Substitutions in a minibinder against a Streptomyces winged helix-turn-helix protein

The target is a winged helix-turn-helix protein from an unclassified Streptomyces, possibly just one domain of it.

Target sequence: MQAQMAQRMQDKREVWCLYVCIIPGRVAEWPEHYWPASHRGIPTIGQRGRVLKKLGYRRTLGAEPWDWQETEGRGGRVKLFASTEVIADA

Starting minibinder: SDYLFDLEEGVKEISREYGINLKTSEVTLKSAREKILDGILHTALKIEADDGTKFTLYVAEDGPDILVKVVPGWKNQ

Co-folded model of the target and the binder:
């Protein structure tokens, strides 16, 4: 099972969102957390880990780096996307 | 190596291809399966919009690029 962290638009501002992909499932109902628009920088590995625990999950690959991808958005902007393997906390 | 990509980009491509305004919050992801097509590893994502319309997203990594292709319906469930 996987968790993802992506940039989303909220009130014309990019914010970080971390969510757990439940498949099959309605995307709107996936466990999720939004950092506030005032949050500066990329959420740290520790911040992401604490959010996952709050959502009821933990990483199966503990100390390993998250998998990062970058794409080019409209207007040539860099968009960042991260993923990791997770399991439900028993 | 998995279906992991920004779903918002895939939903935008569906919207563009079919001339609709579909939001990520309005879809259900039914399955994600790996397929090797023409020697390249793809992820096939079966998506259903809230109105019941079905799409398949094929996603592949090609070096630094992410390839996304949208087709109507589901062939294999």
């Amino acid at each position: 099972m996987q968790a993802q962290m992506a940039q989303r638009m909220q009130d014309k501002r990019e914010v970080w969102c971390l969510y757990v992909c439940i498949i099959p499932g309605r995307v709107a109902e996936w466990p999720e957390h939004y950092w506030p628009a005032s949050h500066r920088g990329i959420p740290t590995i520790g911040q992401r880990g604490r959010v996952l625990k709050k959502l009821g999950y933990r990483r199966t690959l503990g100390a390993e780096p998250w998998d990062w991808q970058e794409t080019e958005g409209r207007g040539g902007r860099v968009k960042l996307f991260a993923s990791t393997e997770v399991i439900a906390d028993a | 190596s998995d279906y992991l990509f920004d779903l918002e980009e895939g939903v935008k491509e569906i919207s563009r291809e079919y001339g609709i305004n579909l939001k990520t919050s309005e879809v259900t992801l039914k399955s994600a399966r790996e397929k090797i097509l023409d020697g390249i590893l793809h992820t096939a994502l079966k998506i259903e919009a809230d109105d019941g319309t079905k799409f398949t997203l094929y996603v592949a990594e090609d070096g630094p690029d992410i390839l996304v292709k949208v087709v109507p319906g589901w062939k294999n469930q």

Every structure and every effect on binding described here is a computed prediction, not a measurement.

1. The first mutant is L4I+L7W. In the binder's first helix, L4 only grazes target Q2, Q69, F81 and S83, and L7 grazes target V27 and W30. The mutant is expected to be a weaker binder, so the starting design stays. I4 rests against target Q69 and F81, and W7 against Y19 and W30, but binder T24 loses its contact with target V27. The bulky tryptophan may gain its contacts at the expense of the fit nearby.

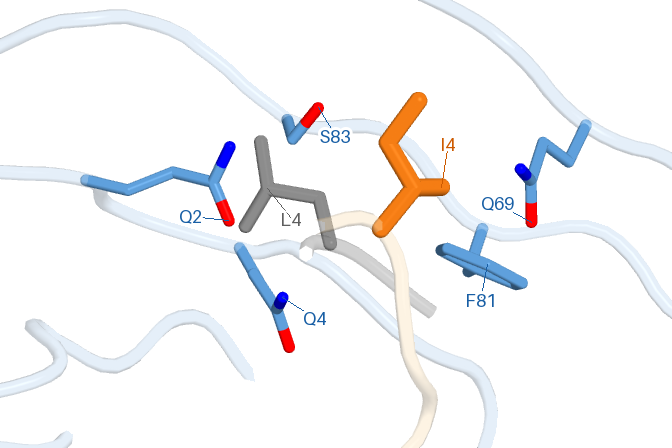
L4I beside target Q2, Q4, Q69, F81 and S83, with the old side chain in gray, the new one in orange and target residues in blue. In every panel, a dashed line is a polar contact in that particular model; a bond that most other predictions lack is treated as absent in the text.

2. D2K+Y3N alters the binder's N-terminus, where D2 brushes target Q2 and Y3 lies against target C21. Computed binding is about the same, and neither substitution is kept. K2 still only brushes Q2, and N3 makes no lasting contact. In this pose, neither the charge at position 2 nor the ring at position 3 seems to count for much.

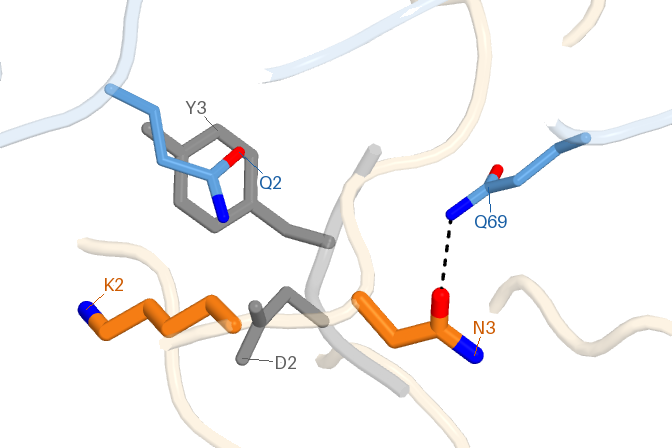
Y3N and D2K near target Q2 and Q69, with the old binder overlaid on the new pose.

3. E26K+L29Q changes a loop residue that skims target R26 and a residue in the binder's first strand. L29 packs against target I23 and W30 and shares a backbone hydrogen bond with G25. The calculation strongly disfavors the mutant, and it is dropped. No reliable pose emerges, so its contacts are unknown. Plausibly, glutamine is too polar for the greasy I23/W30 patch, and lysine brings an unwelcome positive charge near target R26.

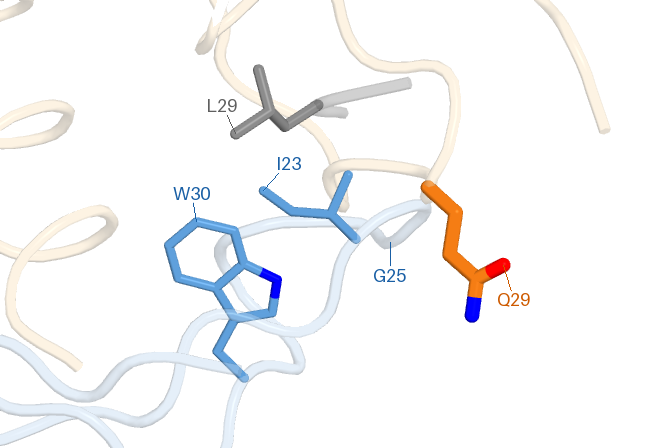
L29Q with target I23, G25 and W30, the mutant overlaid on the earlier pose.

4. L29T+A32E replaces the same leucine on target I23 and W30, along with A32, which sits farther along the strand at the edge of I23. Computed binding goes down sharply, and the starting design remains. Again the model cannot place the binder with confidence. Both substitutions put polar groups near hydrophobic surface, where shedding water would be costly, though their effects cannot be separated.

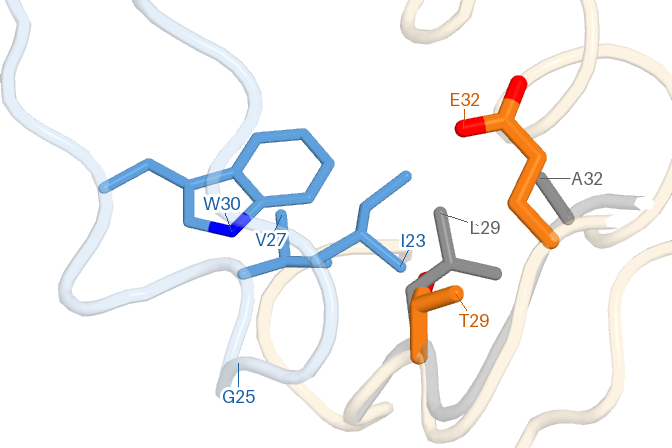
L29T and A32E with target I23, G25, V27 and W30, the mutant overlaid on the earlier pose.

5. In E26R+I66M, the outgoing residues are both peripheral: E26 skims target R26, and I66, in the binder's fourth strand, skims target Q69 and T71. This pair is predicted to destabilize the complex greatly and is set aside. There is no dependable pose to inspect. As in mutant 3, a positive side chain replaces the glutamate near a target arginine, so repulsion is one candidate, though methionine could also disturb the binder's own packing.

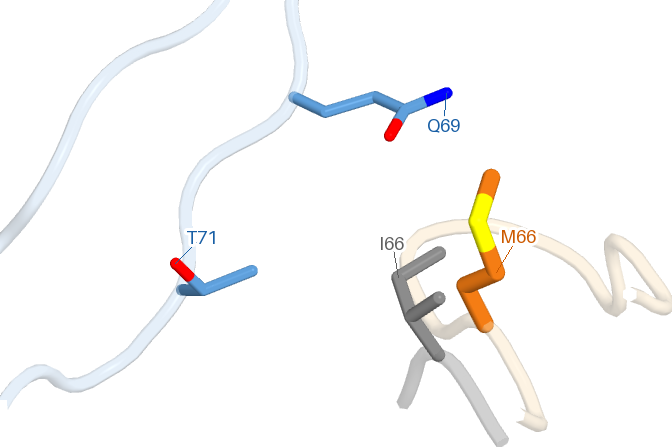
I66M with target Q69 and T71, the mutant overlaid on the earlier pose.

6. F5M+T28H swaps a helix residue in light contact with target Q4 and F81, and a first-strand residue that lies against target G25 and R26. The result is expected to be a much weaker binder and is not kept. Its binding mode is uncertain. Threonine branches close to the backbone and suits a strand, so the larger histidine may fit poorly against the target's loop. Losing the F5 ring could also contribute.

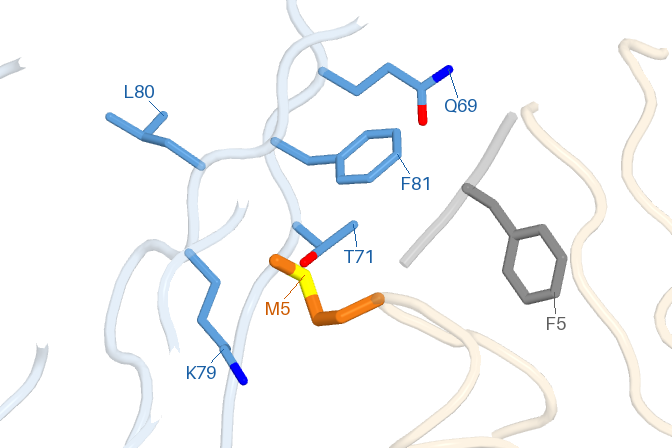
F5M with target Q69, T71, K79, L80 and F81, the mutant overlaid on the earlier pose.

7. Next comes L4T+S31I. L4 has its glancing contacts with target Q2, Q69, F81 and S83, while S31, in the first strand, just reaches target I23. Computed binding falls steeply, leaving the starting design in place. The model settles on no trustworthy pose, and the faint original contacts do not explain so large a loss.

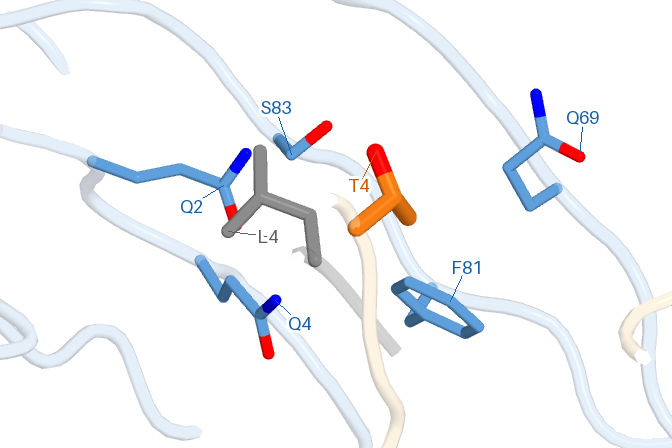
L4T with target Q2, Q4, Q69, F81 and S83.

8. L4I+L29V revisits L4, on the fringe of target Q69 and F81, and L29, on target I23 and W30. The calculation has no real preference, so the mutant is not adopted. I4 packs against target Q69, F81 and S83, and V29 preserves both the I23/W30 contact and the backbone bond to G25. Valine is shaped much like threonine, so the contrast with mutant 4 suggests that position 29 needs to be nonpolar, although the partner substitutions differ. The tolerance of L4I here also points to L7W as the likelier problem in mutant 1.

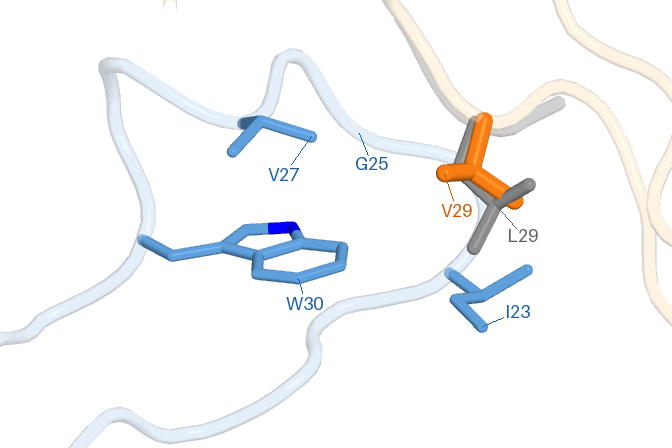
L29V with target I23, G25, V27 and W30.

9. K12R+S25D changes helix residue K12, which sits near the like charge of target K79, and loop residue S25, which has a backbone hydrogen bond with target R26. Computed binding hardly moves, and the starting design stays. R12 remains a positive charge near K79. D25 keeps the hydrogen bond and adds contact with target A28, to no evident benefit.

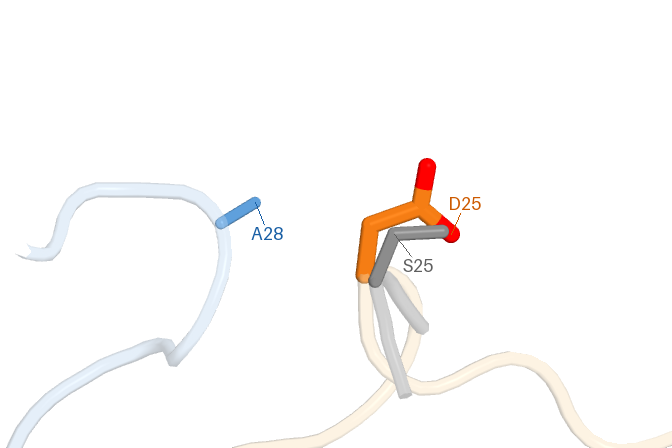
S25D next to target A28.

10. D2Y+V27I replaces D2, which brushes target Q2, and binder V27, which both packs against target V27 and pairs with its backbone. The mutant is favored by the calculation and becomes the best design so far. The pose shifts, with Y2 now lying against target Q4, Q69, F81 and A82, while I27 keeps the backbone bond. Binder S1 gains a backbone hydrogen bond with target Q4, binder Y3 reaches target W30, and binder L4 reaches target Y19. The salt bridge from binder E9 to target K79 is lost, as is binder T24's contact with target V27. A broad aromatic ring may anchor the N-terminus better than aspartate, but neither substitution can be credited alone.

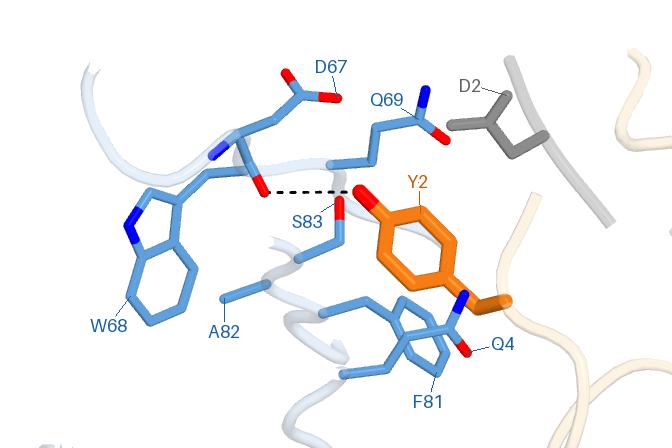
D2Y with target Q4, D67, W68, Q69, F81, A82 and S83, the old binder overlaid on the new pose.

11. D6L+K30Y is made on this new design, in which helix residue D6 has no lasting target contact and strand residue K30 grazes target I23 and P24. The pair is predicted to stabilize the complex, and both substitutions join the best design so far. L6 makes no lasting contact either, but Y30 rests on target P24. The N-terminus also resettles: Y2 trades target Q4 and Q69 for A6, S1 loses its bond to target Q4, and Y3 gains contact with Q4 and a backbone hydrogen bond with Y19. Aromatic rings stack well on proline, which may explain part of the gain. Leucine could also help by favoring the helix more than aspartate does.

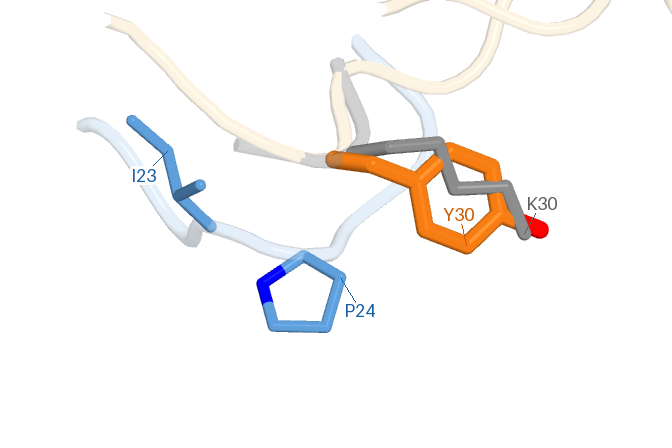
K30Y with target I23 and P24.

12. F5Y+I27L modifies F5, now at the margin of target R8 and K79, and I27, which by now packs against target V27 as well as bonding to its backbone. Computed binding goes down, and the previous design is retained. Y5 meets target F81, but L27 keeps only the backbone bond. Binder L7 also loses its contact with target W30, and binder E61 its salt bridge with target K79. Position 27 may prefer the strand-friendly branching of valine or isoleucine, though the added hydroxyl at position 5 could share the blame.

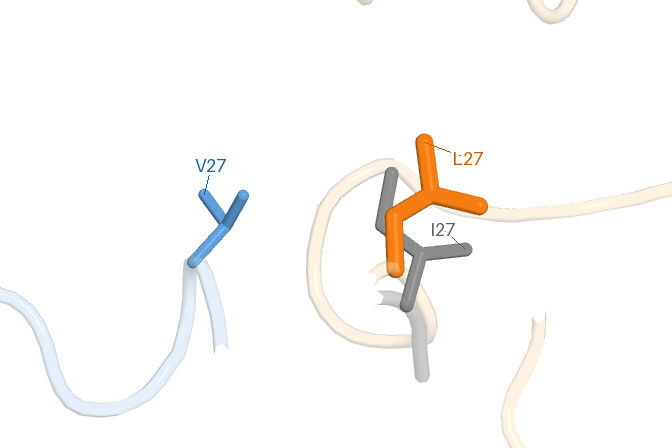
I27L opposite target V27.

13. E26Q+E61D alters two glutamates: E26 skims target R26, and E61, in the third strand, forms the salt bridge with target K79. The mutant is heavily disfavored by the calculation and is discarded. It docks differently, with Q26 hydrogen bonding to target Q2, Q4, D67 and Q69 and touching S83, while D61 just reaches target R26. These bonds belong to another pose and do not signal a better fit. Removing a negative charge near target R26 and shortening the side chain that reaches K79 may both undermine the earlier arrangement.

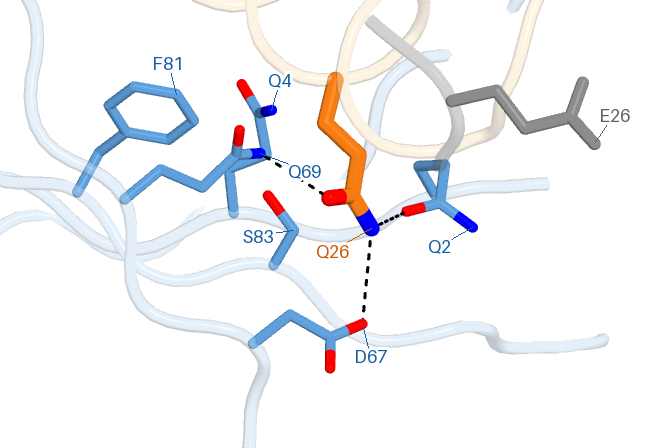
E26Q with target Q2, Q4, D67, Q69, F81 and S83, the old binder overlaid on the new pose.

14. L7I+L45F changes L7, which lies against target W30, and L45, a second-strand residue with no lasting target contact. This mutant is expected to be a stronger binder and is carried forward as the best design so far. I7 only grazes target V27 and W30, and F45 has no steady contact. Binder T24 regains target V27, while binder Y3 loses target I23 and W30. The contacts do not account for the gain, which might come from altered packing within the binder.

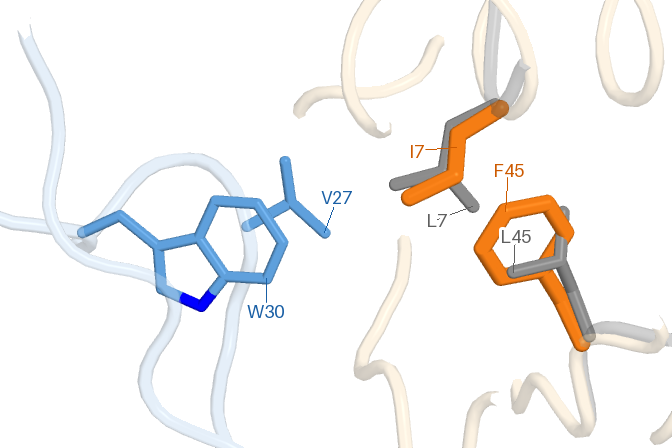
L7I and L45F, shown with target V27 and W30.

15. Y2N+E61Y replaces two well-connected residues. Y2 packs against target A6, R8, Y19 and F81 and hydrogen bonds to the backbone of Q7, while E61 touches target T71 and pairs with K79. Computed binding is essentially unchanged, so neither substitution is kept. N2 retains only target F81, and Y61 lies against T71 and F81. Binder S1 gains a backbone hydrogen bond with target Q69, and binder P64 meets target E72. New contacts may offset the lost ones, and neither Y2 nor the salt bridge appears indispensable.

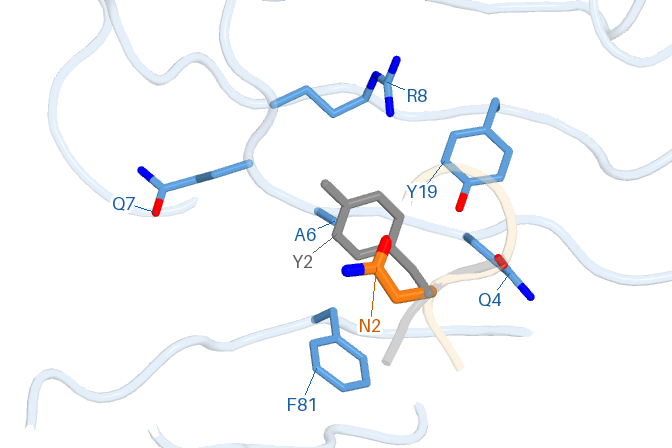
Y2N with target Q4, A6, Q7, R8, Y19 and F81.

16. Y2W+I27K changes the same tyrosine, set among target A6, R8, Y19 and F81, and the isoleucine against target V27. It is predicted to destabilize the complex severely and is dropped. No credible pose is found. A charged lysine against the hydrophobic target V27 is a likely cause, though tryptophan may also be too large for the tyrosine's site.

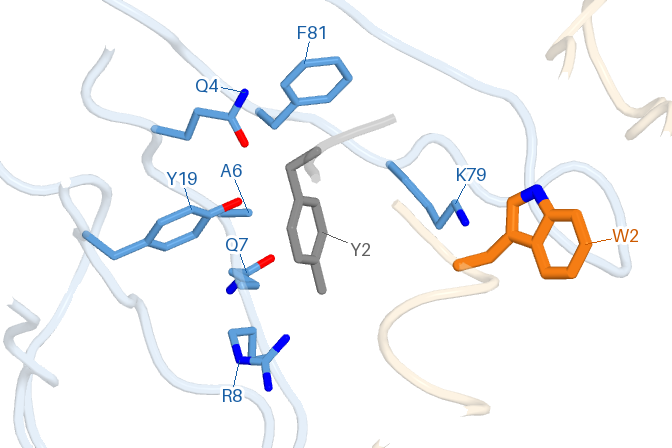
Y2W with target Q4, A6, Q7, R8, Y19, K79 and F81, the mutant overlaid on the earlier pose.

The best design overall is mutant 14, carrying D2Y+D6L+L7I+V27I+K30Y+L45F. It is expected to be a much stronger binder than the starting design, and its interface is modelled with confidence.

Final sequence: SYYLFLIEEGVKEISREYGINLKTSEITLYSAREKILDGILHTAFKIEADDGTKFTLYVAEDGPDILVKVVPGWKNQ

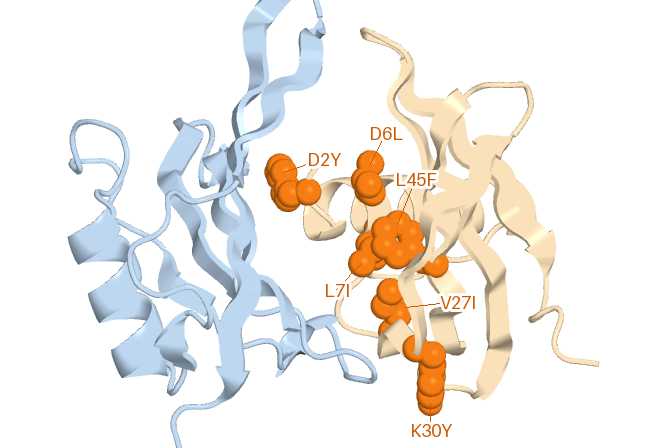
The final complex, with the target in pale blue, the binder in pale orange and side chains that differ from the start as orange spheres.

The predictions favor a binder that lays its first strand along target I23 to V27, with backbone hydrogen bonds from binder positions 27 and 29. They favor isoleucine or valine at 27 against target V27, threonine at 28 on G25 and R26, leucine or valine at 29 on I23 and W30, and tyrosine at 30 on P24. Just before this strand, binder T24 and S25 meet target V27 and R26.

At the N-terminus, the favored design packs binder Y2, Y3 and L4 against target Q4, A6, R8, Y19, W30 and F81, although position 2 can vary. Acidic residues complement the target's positive charges, with binder E8 pairing with R8, D50 with R26 and E61 with K79. Tyrosine can stand in at 61 when paired with Y2N.

Because every mutant changes two residues, the cautions are inferences. The calculations argue against polar or charged side chains at binder positions 27 and 29, against giving up the glutamate at 26, and more tentatively against tryptophan at 7 or histidine at 28. Added contacts alone are a poor guide, since several mutants gain them with no rise in computed binding.